# Fitting a helical minibinder to a Butyrivibrio protein

## The starting design and how it sits

We begin with an 82-residue minibinder built from three helices. It lies against a largely helical face of its target, a cyclic nucleotide-binding domain-containing protein from Butyrivibrio.

Target sequence: MTDKHTVITNLKGYEDGQVVFNEGDDSCCMYDVQKGKVGIFLNYGTDKQKKIAEIGAGRVFGEMGMVEGLPRSATAVSLSEFTVLAVITWETLSLYFKAKPSRVVQIMQHTSDRLRVTTKANSGLRASVEQTIEKIENGCSREDASKLLRKALENVEQAFAENK

Starting design: MQDKEFKAVNRFLVKPFNKMDNEDLKVVLKVIEKEKKKQKKKLKEASEKENVDIYDIELLQVYIDLIRFLKEKIKENRKKSQ

A model of the two together, with the target as the first chain:
Amino acid sequence: MTDKHTVITNLKGYEDGQVVFNEGDDSCCMYDVQKGKVGIFLNYGTDKQKKIAEIGAGRVFGEMGMVEGLPRSATAVSLSEFTVLAVITWETLSLYFKAKPSRVVQIMQHTSDRLRVTTKANSGLRASVEQTIEKIENGCSREDASKLLRKALENVEQAFAENK
Amino acid sequence: MQDKEFKAVNRFLVKPFNKMDNEDLKVVLKVIEKEKKKQKKKLKEASEKENVDIYDIELLQVYIDLIRFLKEKIKENRKKSQ
């Protein structure tokens, strides 16, 4: 009977408030939430603690450390009395994707969403730059066009500096 | 373009795909092809509204690259079975 629970995924249970991993830990696995929910926190356990996400059933977290080869960027904490997580390692990753092929798409979309949020100010400024170029092509002088484009690029550079 | 973040995800996916047989690879391929169609439709609608996000274009390119990789892998696996 217990062998059926370990054939596809390694399952772990967590109690409310139990830490799954800490910010800065080595990252060698990711998690698929089977039941309950997990909170993602910066500066967990300090006066500056900030919850930045909640991850519920059917969602994956902790994949970016495996993708990028970087330490955990946040602390993951169980927020339910009975949270059940599937633990996916490099050894079990192919079996996991065989069982749940839609998770490949979820990881791709997570990457796109993260990049979009990081560059959303840049993307909005870039769209403004493109609109400015279109207005320039419809009648603006060369000197005015160069000035407008330079200003738009300066705004993009400032947005990158502020997002640190 | 081929940002290092998308390249990292592609490298991450190649490793498990190399361990899968063609039956499993074909299931993954179908899932990605369905999502590519959704993304292509999204971009067509965004283009008609002149509100195209460059990262949506890059995501479509990544789906195209993964589909190409999977089809090539399936073909390679057939040759190895000989």

Every structure here is computed, and every gain, loss or tie is an estimate, not a measurement.

The binder's first helix runs from the target's Leu115 across a hydrophobic patch that includes Met66, Val67, Trp90, Leu93 and Phe97. The second passes over the target's Lys98, Pro101 and Val105, and the third meets its Met108, Ser112 and Leu115. Two binder aspartates pair with the target's Arg116.

Each round changes the best design so far, which we call the parent.

## The first helix and its flanking contacts

Round 1 combines E5R, F12T and V27I. The binder's Glu5 rests on the target's Leu115, Val27 on its Pro101, and Phe12 in its hydrophobic patch. The combination is predicted to be damaging. No reliable pose emerges, so we cannot read new contacts. A small, polar threonine probably leaves the patch poorly covered, though the other changes may contribute.

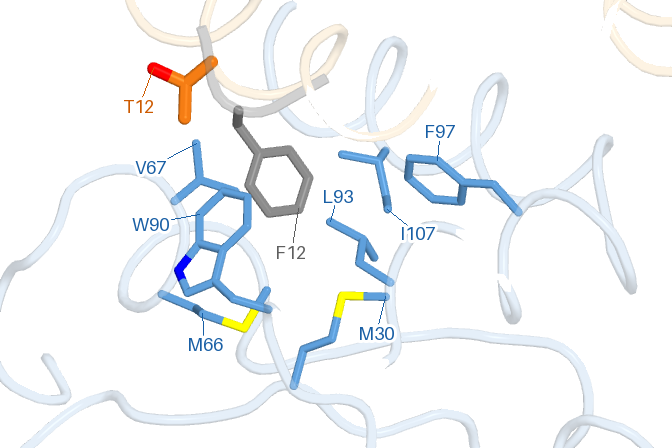
F12T beside the target's Met66, Val67, Trp90, Leu93 and Phe97, with the old side chain gray, the new one orange and target residues blue. Only one of the repeated predictions is pictured each time, with dashes for its possible hydrogen bonds; a bond that most other predictions lack is treated as absent in the text.

Round 2 makes M20F, D24Q and Y55Q. In the binder, the loop residue Met20 grazes the target's Ser94 and Lys98, Asp24 forms a salt bridge with that lysine, and Tyr55 lies against the target's Leu115 and Thr119. This variant comes out far behind in the prediction, again without a dependable pose. Losing the tyrosine's broad ring is one plausible cause among the three.

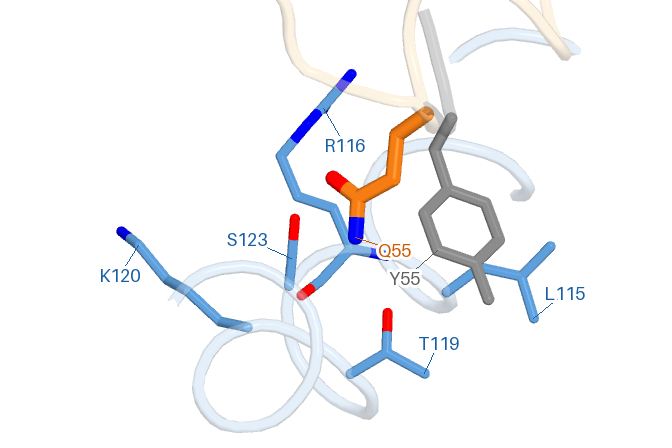
Y55Q near the target's Leu115, Arg116 and Thr119, with the variant laid onto the parent's pose.

Round 3 is a single change, F6K, to a first-helix ring that sits against the target's Thr111, Ser112 and Leu115. It is predicted to diminish binding sharply, and the model cannot place the binder with confidence. This site seems to favor a flat, nonpolar group over a flexible, charged one.

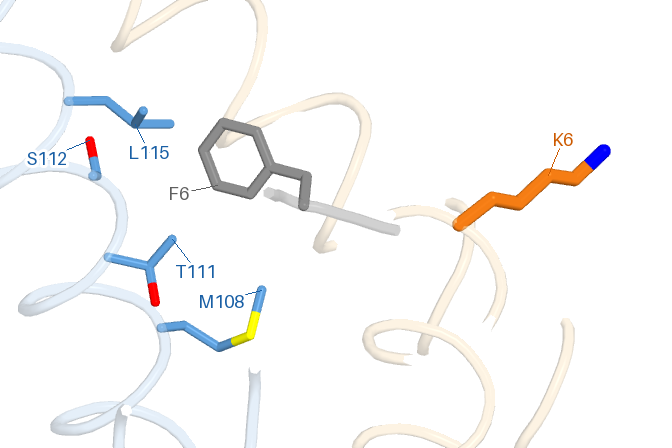
F6K beside the target's Thr111, Ser112 and Leu115, with the variant overlaid on the parent's pose.

In round 4, K15F replaces a binder lysine lying along the target's Trp90, and L59F replaces a third-helix leucine touching its Ser112. The pair is predicted to bind more weakly. With no trustworthy pose, we can only suspect that a rigid ring is hard to accommodate at one or both sites.

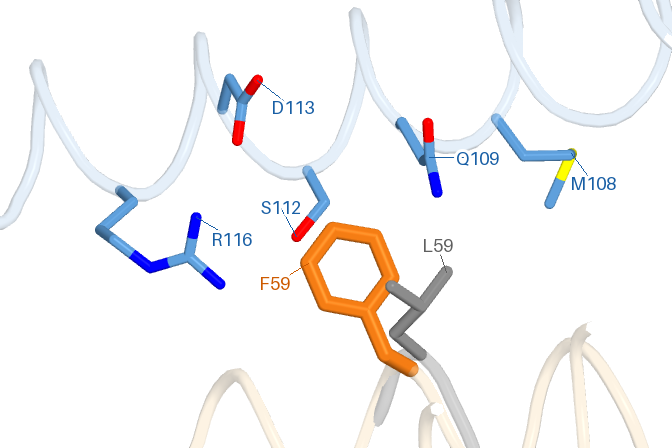
L59F near the target's Met108, Ser112 and Arg116, with the variant laid onto the parent's pose.

## Along the target's helix from Val105 to Arg116

Round 5 pairs N10V with E35N. The binder's Asn10 only brushes the target's Met108, while Glu35 touches the target's Val105 and hydrogen-bonds to its Gln109. The result comes out far ahead in the prediction and becomes the parent. Val10 has no lasting target contact, and Asn35 keeps Val105 but gives up the hydrogen bond. Elsewhere, the backbone of the binder's Tyr55 gains a hydrogen bond to the target's Ser112. The helices may seat better, but these contacts do not readily explain so large a gain, and neither change can claim it alone.

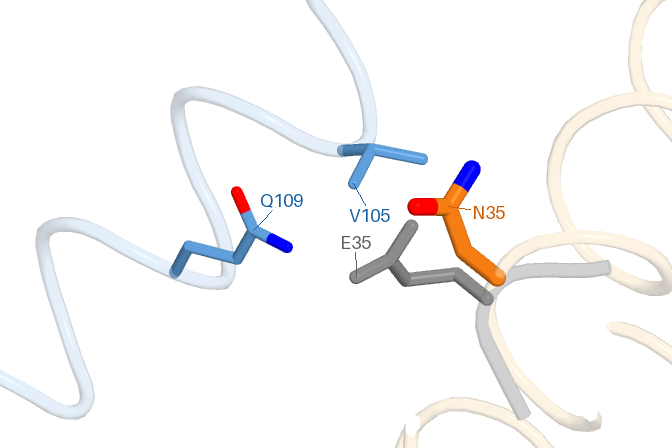
E35N beside the target's Val105 and Gln109.

Round 6 tries D53P in the loop before the third helix, where the binder's aspartate forms a salt bridge with the target's Arg116. The change is predicted to be tolerated, with no clear gain, so the parent stays. Proline only skims the target's Arg116 and Val117. As the pose shifts, the binder's Tyr55 trades the target's Thr119 for Val117, and Phe12 picks up its Ile107. The salt bridge looks dispensable, perhaps because it is exposed to water.

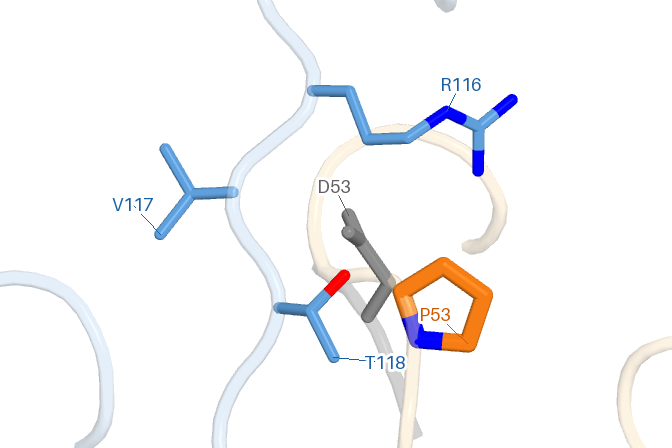
D53P near the target's Arg116 and Val117, with the parent laid onto the new pose.

## The hydrophobic face

Round 7 brings F12A and Y63Q. The binder's Phe12 now touches the target's Met66, Val67, Trp90 and Leu93, and Tyr63 rests on its Met108. Together, the changes are predicted to be severely damaging. Ala12 reaches only Val67, and Gln63 moves to the target's Ser112. The binder's Glu5, Leu13 and Lys15 also lose contacts, suggesting that removing the two rings loosens the whole first helix.

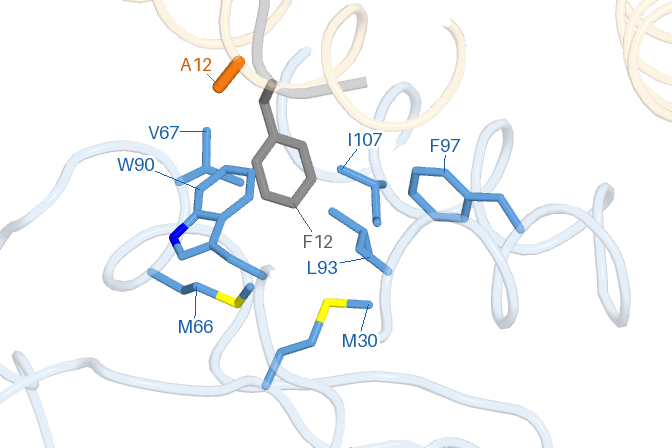
F12A among the target's Met66, Val67, Trp90 and Leu93.

Round 8 makes F6H, V31I and I32V. The binder's Phe6 still meets the target's Thr111, Ser112 and Leu115. On the second helix, Val31 touches the target's Pro101 and Ile32 grazes its Val104 and Val105. Predicted binding is weaker. In a shifted pose, His6 keeps Thr111 and hydrogen-bonds to Ser112 but loses Leu115. Ile31 adds the target's Ser102, and Val32 just brushes Val105. As with lysine, a more polar residue at position 6 may be a poor substitute, although here it is not tested alone.

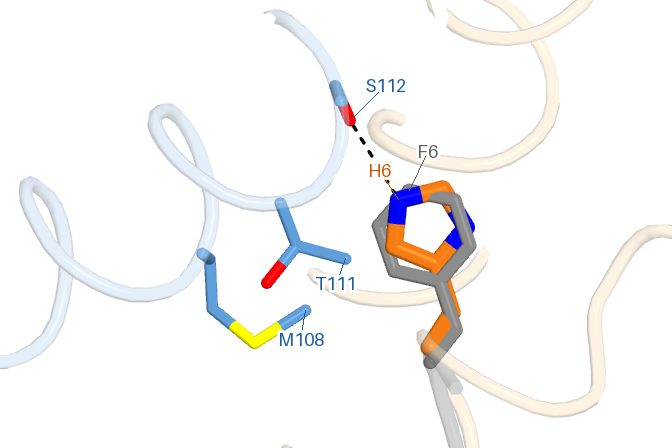
F6H near the target's Thr111 and Ser112, with the parent overlaid on the new pose.

Round 9 is P16V alone, at a first-helix proline nestled against the target's Leu93, Ser94 and Phe97. The variant falls far behind in the prediction. Valine touches the same residues, so local contacts do not explain the drop. Farther off, the binder's Lys15 loses the target's Trp90 and Met20 loses its Lys98, while Phe12 and Ile32 gain contacts. Proline tends to bend a helix, and that shape may be what fits here.

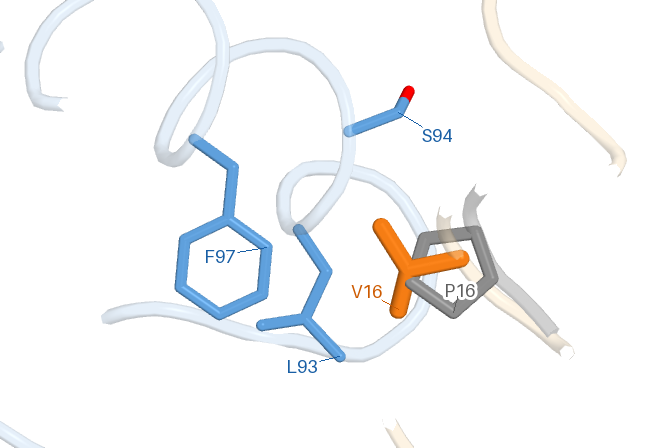
P16V against the target's Leu93, Ser94 and Phe97, with the parent laid onto the new pose.

## Around the target's Trp90 and Lys98

Round 10 makes D24G, removing a second-helix side chain that lies against the target's Lys98 and forms a salt bridge with it. This is predicted to boost binding, and we carry it forward. Glycine hardly meets the lysine, but the pose shifts. The binder's Phe12 gains the target's Phe97, Met20 settles on its Ser94, and the backbone of Pro16 hydrogen-bonds to that serine. The extra room or flexibility probably allows a fit worth more than the lost charge pair.

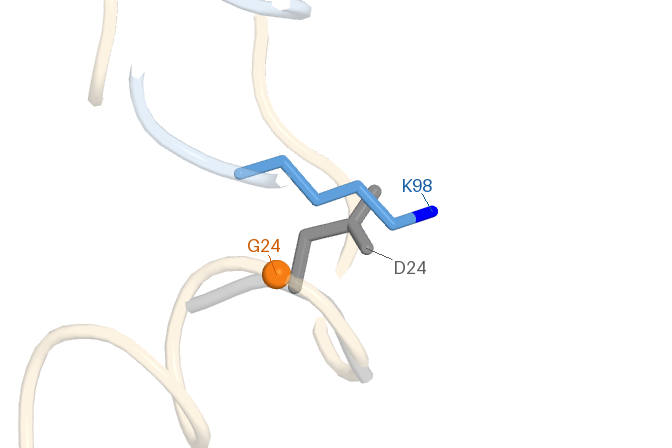
D24G beside the target's Lys98, with the parent overlaid on the new pose.

Round 11 combines D3T, K15R and K49D. The binder's Asp3 and Lys49 have no persistent target contact, while Lys15 lies on the target's Trp90. The set is predicted to bind more tightly and becomes the parent. The pose adjusts, with Thr3 grazing the target's Leu115, Arg15 keeping Trp90, and Asp49 staying clear. Arginine's flat, charged tip often stacks well on tryptophan, but its share of the gain is unknown.

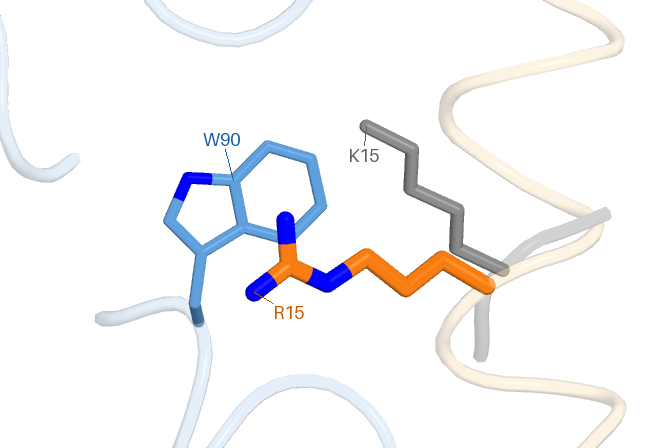
K15R beside the target's Trp90.

Round 12 shortens a second-helix side chain with E23D. The binder's Glu23 touches the target's Lys98 and pairs with its charge. The change is predicted to be tolerated, leaving binding about level, and is not kept. Aspartate scarcely reaches the lysine, so this salt bridge appears to add little.

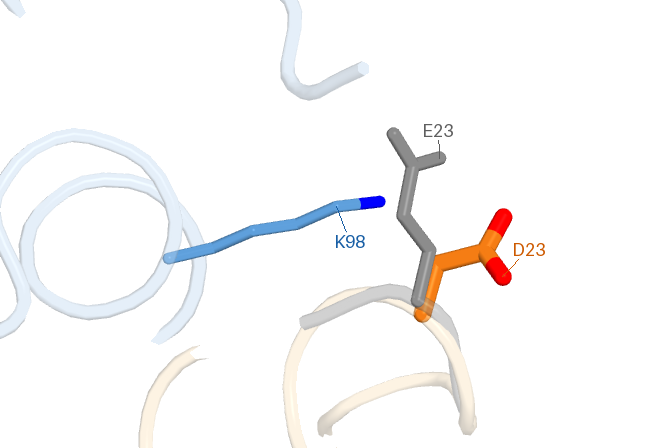
E23D beside the target's Lys98.

Round 13 makes F12L and M20H. The binder's Phe12 spans the target's patch from Met66 and Val67 to Phe97 and Ile107, and Met20 rests on the target's Ser94 and Phe97. Predicted binding is far weaker, and no convincing pose is found. Leucine may be too small to cover the patch despite being hydrophobic, or histidine may disturb the loop's fit.

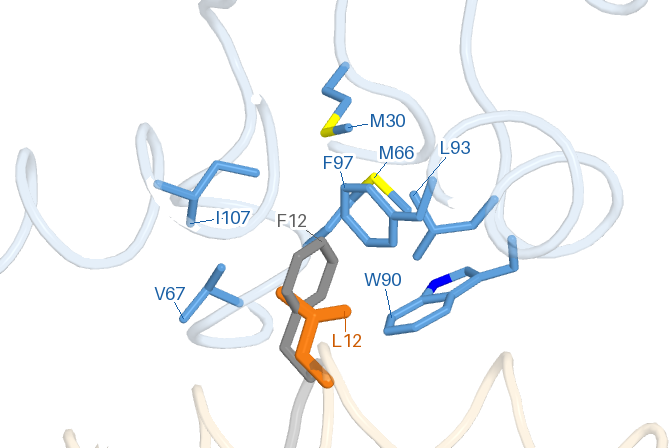
F12L among the target's Met66, Val67, Trp90, Phe97 and Ile107, with the variant laid onto the parent's pose.

In round 14, E23Y and D53L replace binder residues that form salt bridges with the target's Lys98 and Arg116, respectively. The pair comes out roughly even in the prediction, and the parent is retained. Tyr23 still lies against Lys98, Leu53 has no stable contact, and the binder's Met20 loses the target's Phe97. This agrees with rounds 6 and 12, where neither charge pair seems essential.

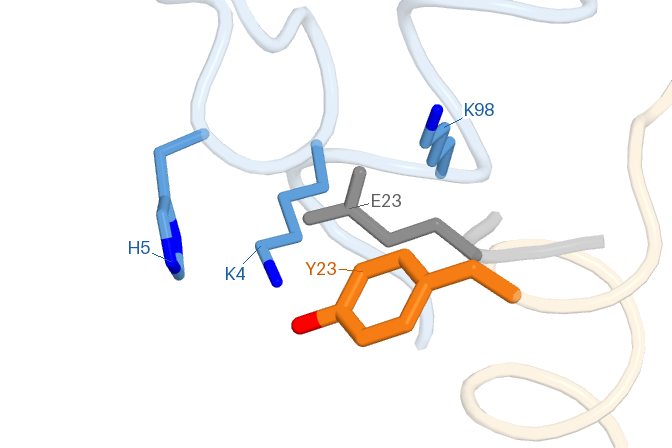
E23Y near the target's Lys98, Lys4 and His5.

## Around the target's Met108 and Leu115

Round 15 brings F17L, L59M and Y63E. The binder's Phe17 touches the target's Val104, Leu59 its Met108 and Gln109, and Tyr63 its Met108. These changes are predicted to diminish binding, and are dropped. Leu17 loses steady contact, Met59 moves to the target's Leu115 and Arg116, and Glu63 gains a hydrogen bond to its Ser112 and a salt bridge with Arg116. The binder's Phe12 also loses the target's Phe97. The third helix seems to slide, and the new polar contacts apparently cannot repay the disrupted packing.

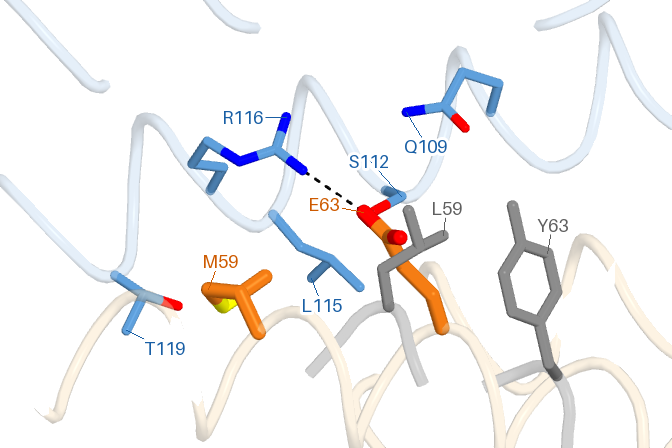
L59M and Y63E near the target's Ser112, Leu115 and Arg116, with the parent laid onto the new pose.

Round 16 makes V9F, R15W and Y55D. The binder's Val9 touches the target's Thr111, and Arg15 its Trp90. Tyr55 covers the target's Leu115 and Arg116 and hydrogen-bonds to its Thr119. The prediction puts this variant far behind the parent. The pose moves, Phe9 finds no steady partner, Trp15 stays on Trp90, and Asp55 barely reaches Arg116. The binder's Phe6 loses the target's Thr111 and Ser112. Added bulk at position 9 and the missing ring at 55 could both unseat this end of the interface.

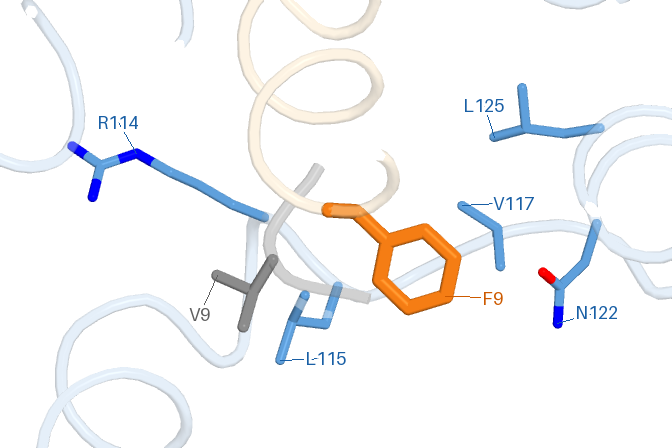
V9F near the target's Arg114, Leu115 and Val117, with the parent overlaid on the new pose.

Round 17 pairs E5W with M20Y. The binder's Glu5 rests on the target's Leu115, and Met20 on its Ser94 and Phe97. This is predicted to be strongly damaging. In a shifted pose, Trp5 spreads onto the target's Met64, Glu68 and Arg114, hydrogen-bonding to Glu68, while Tyr20 hydrogen-bonds to the target's backbone at Ser94 and Lys98. But the binder's Pro16 loses its hydrogen bond, and Asp21 and Glu23 lose contacts with Lys98. The larger rings may gain local contacts at the expense of the overall fit.

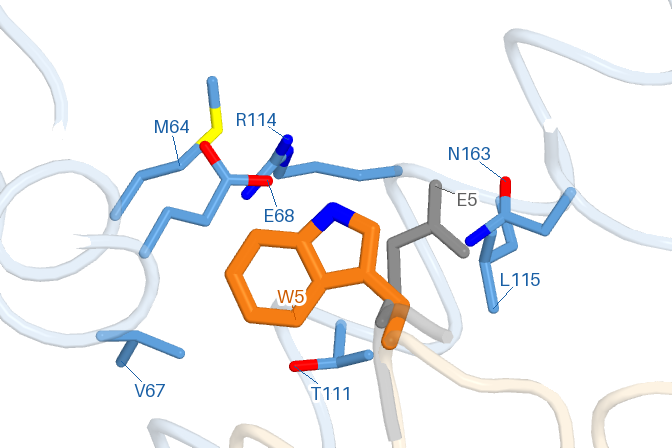
E5W among the target's Met64, Glu68, Arg114 and Leu115.

## What this target wants

The best design comes from round 11 and carries D3T, N10V, K15R, D24G, E35N and K49D. It is predicted to bind far more tightly than the starting design, with a confidently modelled interface.

Final design: MQTKEFKAVVRFLVRPFNKMDNEGLKVVLKVIEKNKKKQKKKLKEASEDENVDIYDIELLQVYIDLIRFLKEKIKENRKKSQ

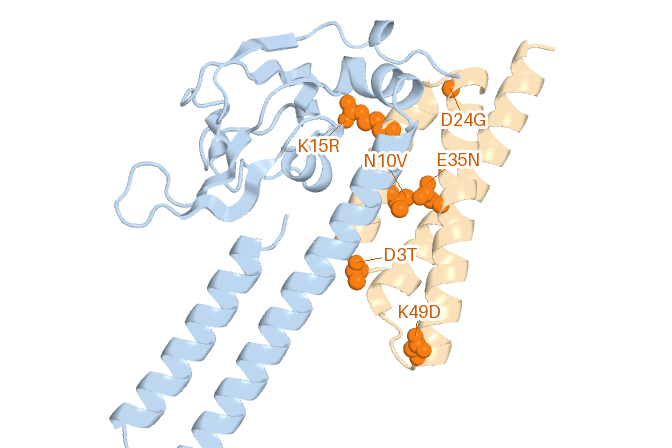
The final complex, with the target pale blue, the binder pale orange and side chains that differ from the start as orange spheres.

The predictions favor a nonpolar, well-shaped first helix. The clearest evidence is for the binder's Phe6 against the target's Thr111, Ser112 and Leu115, and for Pro16 against its Leu93, Ser94 and Phe97. They also favor a large ring at binder position 12 in the hydrophobic patch, tyrosines at 55 and 63, and flexible methionine at 20, though these are only ever changed alongside others. The binder's Leu13, Phe17 and Leu59 complete the packing around the target's Val104 and Met108.

At the edges, the predictions favor glycine at binder position 24 and, as parts of combinations, arginine at 15, valine at 10 and asparagine at 35. The salt bridges from positions 23 and 53 can be given up at little predicted cost.

What they disfavor is shrinking the central rings or making them polar, replacing the proline with valine, and, less certainly, adding aromatic bulk at binder positions 5, 9, 15, 20 or 59. On this surface, a new hydrogen bond or salt bridge does not appear to make up for disturbed hydrophobic packing.